Side-chain swaps in a minibinder against an Acetobacteraceae protein

The target was a beta-lactamase hydrolase-like protein phosphatase-like domain-containing protein from Acetobacteraceae.

Target sequence: MQLYALSPDFTAASQITPDDLPTIVSQGFRSIICMRPDAEEYGQPTAESLKDAAVAAGLQFAFLPVVPGHITEHEVTQMRRALKEMNGPILGYCRSGNRVGQLWTLAQQG

Starting minibinder: SRIIQEMYLIVLQIGDKVDTQETEITNILYAAENPGVGLPDGRGVRITREEFERLERIRRILRRILRILTRIRNILRRILLALQ

Predicted starting complex, target first:
């Protein structure tokens, strides 16, 4: 897992696994946002499996899938809502973290 | 700083497209080496040894490009933070 802090309260990440959750908890994160649609890559953990593991570890979890190259105002609106409502610090992940960075940056505009 | 923010978004968008292509090649190569495994959408894979080797070379190039884009992204992010 590669982490890219965007603010004190929000970090973008590459794909995580259940094995990463103890480290995520120990670093003080309280919420996870999965921005990766299921079945993009062979061997990809499902969002549901990570949700189950994250909730068991005491983390909030949201599923906000972003198809590569397809960010609309709907996704930006949902991201702003998640940033307001979820407990920080928040970790958002996709495959590389790039979609997370795009959506977070757009959510800060306007 | 608006220009730098636009460059940052463009670098992320390009990185996302290159990453998507690298993922597709990785899925093809994995399915080709693992009998009974198809692509994530269920399609089968049958390619020649020469096609396999060409895809491996292309994937190495895409991975190099992704490393460069990551460095550019980090530089632009540091510039944006310094301008705030």
């Amino acid at each position: 897992m590669q982490l890219y802090a965007l603010s004190p309260d929000f970090t973008a990440a590459s794909q995580i696994t259940p094995d990463d959750l103890p480290t995520i908890v120990s670093q003080g994160f309280r919420s996870i946002i999965c921005m990766r649609p299921d079945a993009e890559e062979y061997g990809q953990p499902t969002a549901e499996s990570l949700k189950d593991a994250a909730v068991a570890a005491g983390l909030q979890f949201a599923f906000l899938p972003v198809v590569p190259g397809h960010i609309t105002e709907h996704e930006v609106t949902q991201m702003r809502r998640a940033l307001k409502e979820m407990n920080g610090p928040i970790l958002g992940y996709c495959r590389s973290g790039n979609r997370v960075g795009q959506l977070w940056t757009l959510a800060q505009q306007g | 700083s608006r220009i730098i923010q636009e460059m940052y978004l463009i670098v992320l968008q390009i990185g996302d497209k290159v990453d998507t292509q690298e993922t597709e090649i990785t899925n093809i190569l994995y399915a080709a080496e693992n009998p009974g495994v198809g692509l994530p959408d269920g399609r089968g894979v049958r390619i020649t040894r020469e096609e396999f080797e060409r895809l491996e070379r292309i994937r190495r190039i895409l991975r190099r490009i992704l490393r460069i884009l990551t460095r550019i992204r980090n530089i632009l992010r540091r510039i944006l933070l310094a301008l705030q």

Every structure and outcome here was predicted by computer, and none was measured in an experiment.

The first candidate, R73F/R77Q, seemed to hurt predicted binding. On the binder's second helix, R73 had rested against target Y4 and hydrogen-bonded to target N98, whereas phenylalanine only leaned on target L6. Q77 kept a hydrogen bond to that leucine's backbone but lost the packing against it. Arginine's long reach may have mattered at either position.

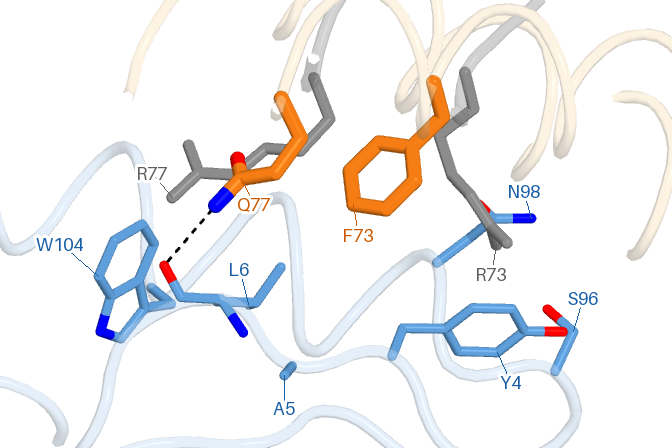
R73F/R77Q near target Y4, L6 and N98, with old side chains gray, new ones orange and target residues blue. Only one of the repeated predictions is pictured each time, with dashes for its possible hydrogen bonds; the discussion ignores those that don't recur across predictions.

Owing to D16L, the modelled complex weakened sharply. D16, on the binder's first helix, had sat against target P68 and formed a salt bridge with target R99. Leucine has no charge to pair with arginine, a likely reason why this candidate had no reliable placement on the target.

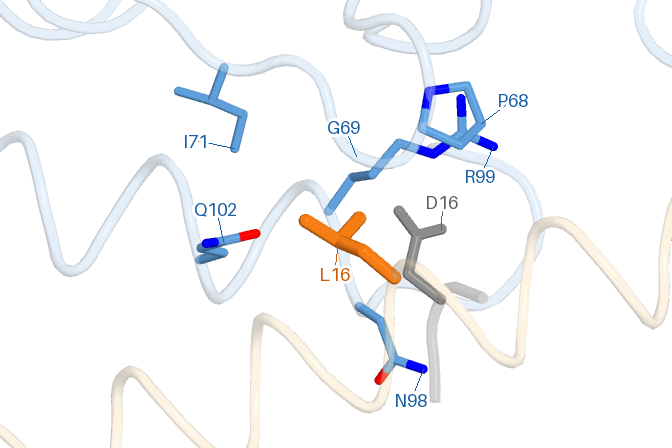
D16L near target P68 and R99.

Benchmarked against the baseline, still the starting design, L12F/D16R ranked far lower for predicted binding, and its position was uncertain. Binder L12 had nestled against target N98, G101 and Q102. A ring may have crowded that spot, or the new arginine may have repelled target R99.

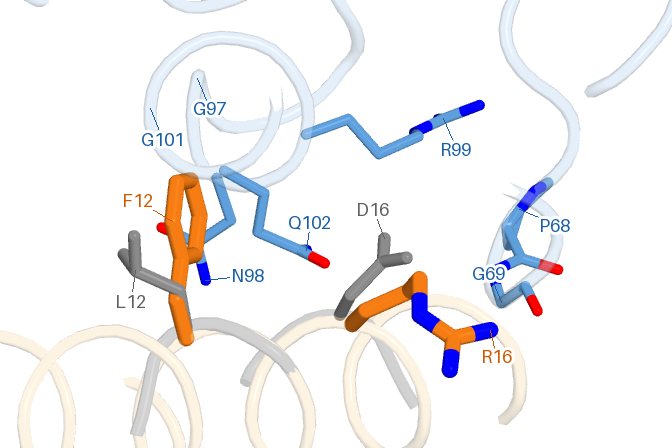
L12F/D16R laid onto the earlier design's pose, near target N98, R99, G101 and Q102.

The Q5A/R77V change seemed to do little to predicted binding. Binder Q5 had touched target T105 and hydrogen-bonded to target Q109, while alanine made no lasting contact. V77 still met target L6, without arginine's hydrogen bond to its backbone. Those polar contacts looked dispensable here, and the baseline stayed unchanged.

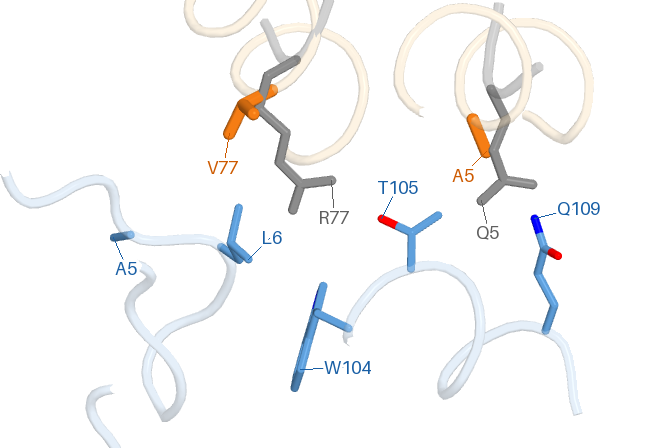
Q5A/R77V near target L6, T105 and Q109.

With Q5R/Q13M, the modelled complex strengthened. On the binder's first helix, R5 only grazed target T105 and Q109, but M13 settled against target Q102, which glutamine had hardly reached. Binder Y8 and L9 also picked up contacts with target L6 and L106, respectively. Closer packing may explain the gain, though neither swap was tested alone. Both went into the new baseline.

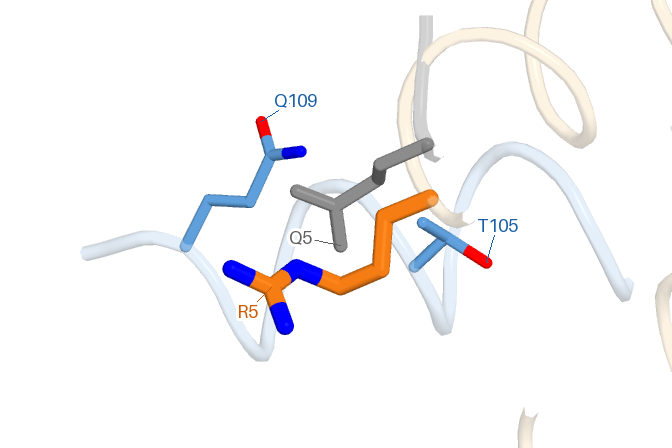
Q5R near target T105 and Q109.

Compared with that baseline, L12N ranked higher for predicted binding. Asparagine kept leucine's contacts with target N98, G101 and Q102, and its backbone gained a hydrogen bond to Q102. Farther along, binder D19 gained one to target S96. A compact amide probably suited this largely polar patch of target helix better than a greasy side chain did. L12N was carried forward with Q5R/Q13M.

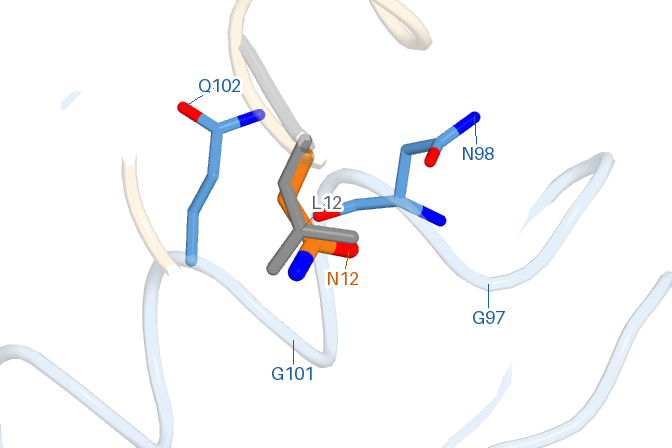
L12N near target N98, G101 and Q102.

The Y30H swap appeared to make little difference to predicted binding and was not kept. Histidine, on the binder's first helix, lay against the target's loop residue Y42 as tyrosine had, suggesting that this contact did not require the larger ring.

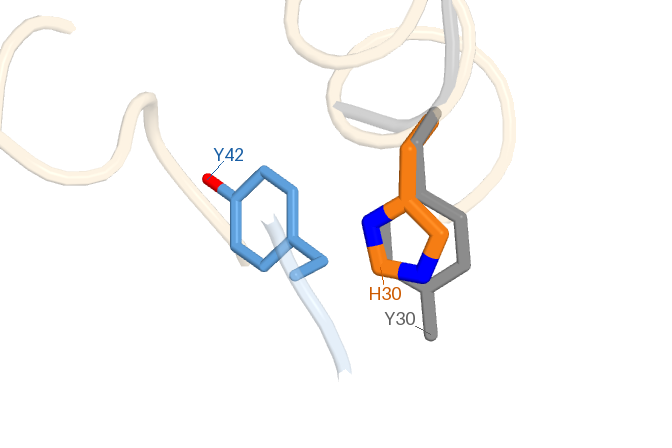
Y30H beside target Y42.

Because of N27F, the predicted complex became much weaker, with no dependable binding arrangement. Binder N27 had hydrogen-bonded to the backbone of target E40 and Y42 while resting against the latter. Phenylalanine's side chain cannot make those bonds, and it may also have been too bulky beside this loop.

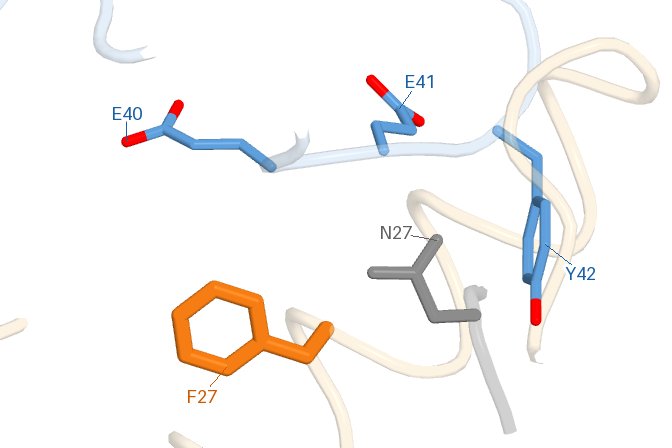
N27F laid onto the earlier design's pose, near target E40, E41 and Y42.

Set against the baseline, L9G/N74F ranked far lower for predicted binding and could not be placed with confidence. Binder L9 had covered target Q102, T105 and L106, and binder N74 had met target Y4. Glycine removes side-chain packing and tends to loosen a helix, but the large ring at position 74 could also have been responsible.

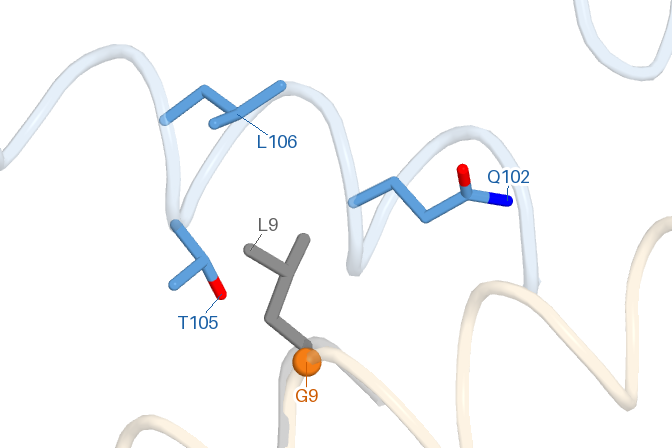
L9G laid onto the earlier design's pose, near target Q102, T105 and L106.

The T23W change seemed to harm predicted binding. On the binder's first helix, threonine had touched target E41 and hydrogen-bonded to target R95. Tryptophan spread across target E40, P68, R95 and R99 and bonded to the E40 backbone instead. The broader footprint apparently did not make up for the small polar residue's fit.

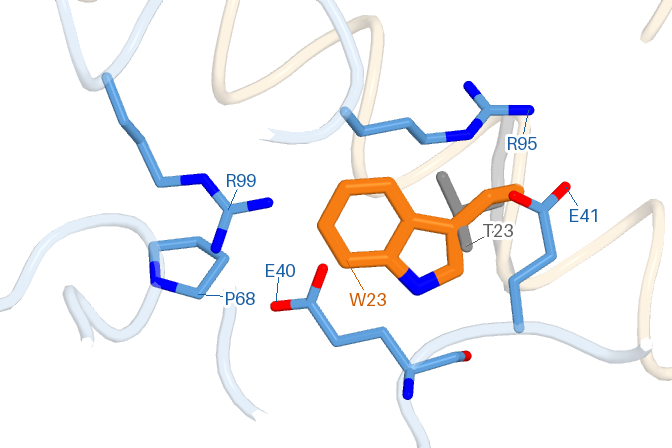
T23W near target E40, E41, P68, R95 and R99.

With L39M, the modelled complex held about as well as before, and the swap was not retained. This binder loop residue hydrogen-bonded to target Y42 through its own backbone in both versions, which may be why trading one hydrophobic side chain for another mattered little.

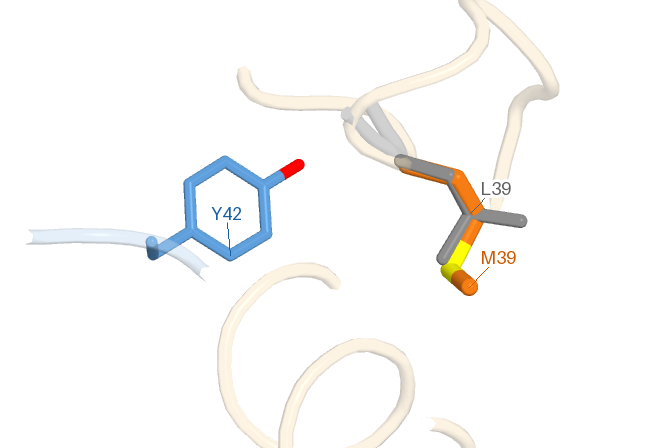
L39M beside target Y42.

Relative to the baseline, Y8F/Y30P ranked lower for predicted binding. Binder F8 preserved tyrosine's contacts with target L6 and G101, but P30 lost steady contact with target Y42, as did binder V37. Proline disrupts helices, making it the likelier cause, although the pair did not isolate it.

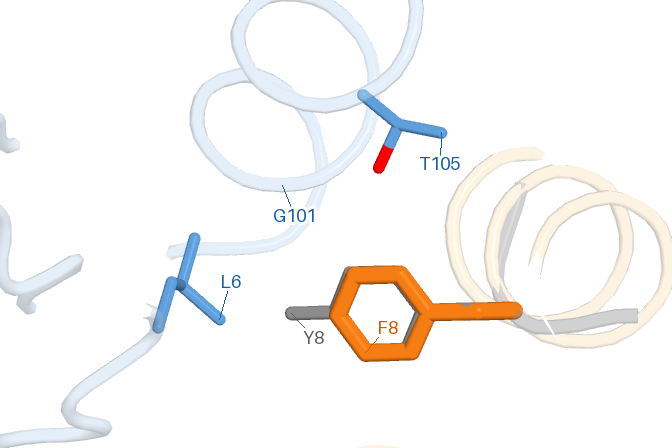
Y8F near target L6, G101 and T105.

The D16K/N74D candidate seemed to damage predicted binding badly, leaving no trustworthy pose. Binder D16 had paired with target R99 and hydrogen-bonded to the backbone of target G69. Lysine reversed its charge, which probably turned attraction to R99 into repulsion. The new acid at binder position 74, previously against target Y4, may have added to the loss.

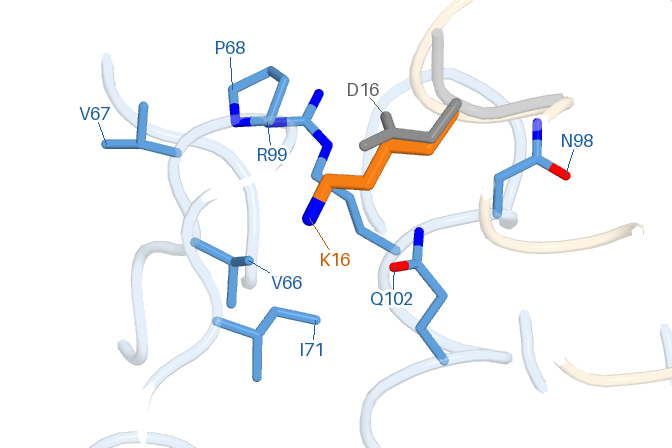
D16K laid onto the earlier design's pose, near target P68 and R99.

After M13Q/Y30Q, the complex was predicted to hold much as before, so the baseline stood. The binder's new glutamines maintained the packing against target Q102 and Y42, respectively, and binder D16 gained a hydrogen bond to Q102. This suggested that neither methionine at 13 nor a ring at 30 was essential by this stage.

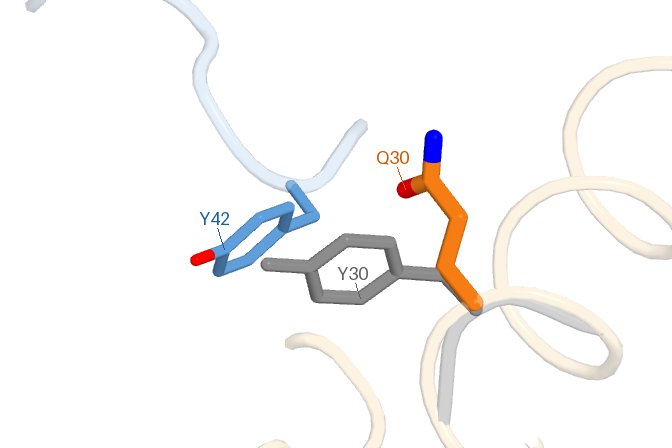
Y30Q beside target Y42.

Benchmarked against the baseline, R77K/L81H ranked far lower for predicted binding, with no clear docking position. On the binder's second helix, R77 had lain along target strand residues Y4, A5 and L6, bonding to the A5 backbone, while L81 covered target A5 and L6. Since valine had been tolerated at 77 in an earlier pair, losing the hydrophobic L81 was a plausible cause, though an unproven one.

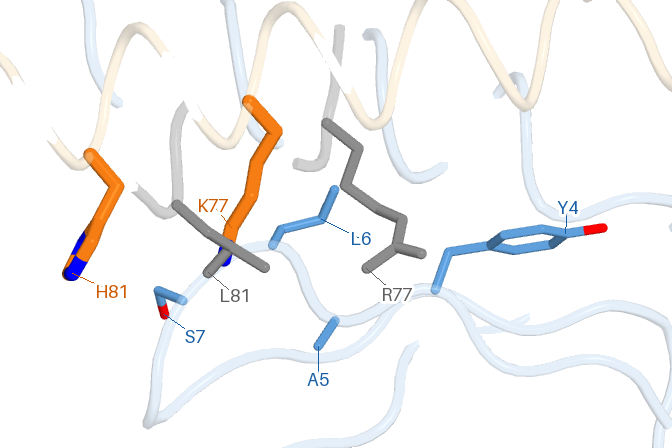
R77K/L81H near target Y4, A5, L6 and S7.

The L9I/D16P change appeared to hurt predicted binding severely, and the binder's placement was unresolved. Proline removed the charge facing target R99 and probably distorted the first helix. Isoleucine, which branches closer to the backbone than leucine, may also have fitted less well against target Q102, T105 and L106.

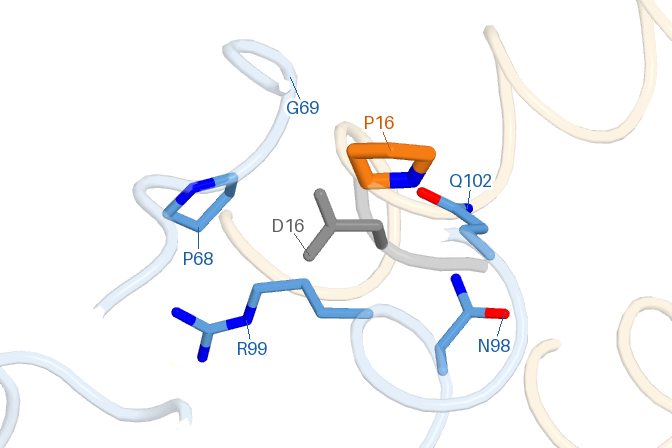
D16P near target P68, G69 and R99.

Owing to N74V, the modelled complex weakened greatly. Valine scarcely reached target Y4, where asparagine had rested. Nearby, binder R77 lost its contacts with target Y4 and A5 and bonded to the backbone of target L6 instead. The swap may have shifted the second helix along the strand, though these changes do not fully explain so large a drop.

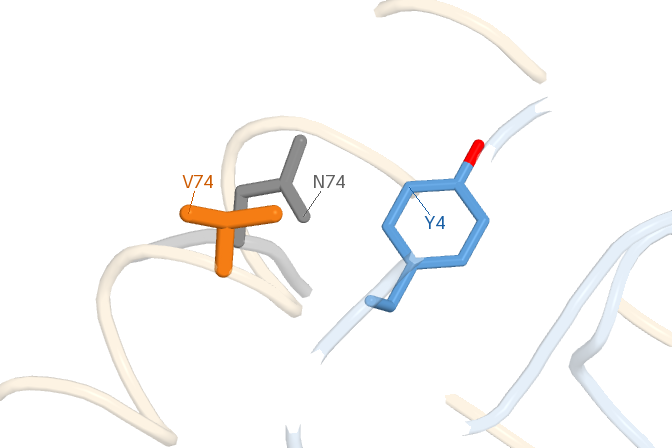
N74V beside target Y4.

Next to the baseline, N12L/Y30Q ranked far lower for predicted binding. Binder Q30 still met target Y42, and L12 still touched target N98, G101 and Q102, but its backbone hydrogen bond to Q102 disappeared. Binder D19 and R73 also lost their bonds to target S96. Because L12N had helped alone and Y30Q had been tolerated in another pair, the return to leucine was the likelier cause.

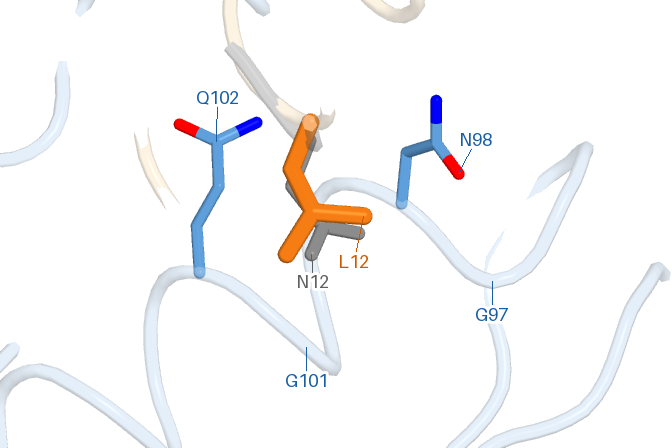
N12L near target N98, G101 and Q102.

The best design overall was Q5R/L12N/Q13M, which ranked far above the start for predicted binding and had a confidently modelled interface.

Its sequence: SRIIREMYLIVNMIGDKVDTQETEITNILYAAENPGVGLPDGRGVRITREEFERLERIRRILRRILRILTRIRNILRRILLALQ

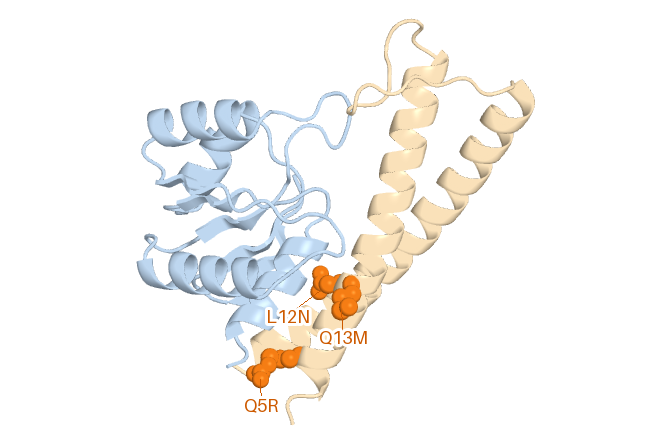
The final complex, with the target pale blue, the binder pale orange and side chains that differ from the start as orange spheres.

The predictions favored a first helix that met the target's charged and polar residues in kind. Binder D16 paired with target R99, and every candidate that replaced it fared far worse. Binder D19 and E22 paired with target R95, though neither was varied. Compact polar side chains were preferred at binder N12, T23 and N27, the last reaching the backbone of the target loop around Y42.

The favored design combined this with hydrophobic packing from binder Y8, L9 and L81, and with N74 and the arginines at 73 and 77 along the target strand from Y4 to L6. Of those binder residues, only N74 was tested alone. Binder positions 5, 13, 30 and 39 looked more accommodating. The predictions argued against losing the acid at 16, putting large hydrophobic groups at 12, 23 or 27, or using valine at 74. Less directly, they also disfavored histidine at 81 and glycine or proline within the first helix.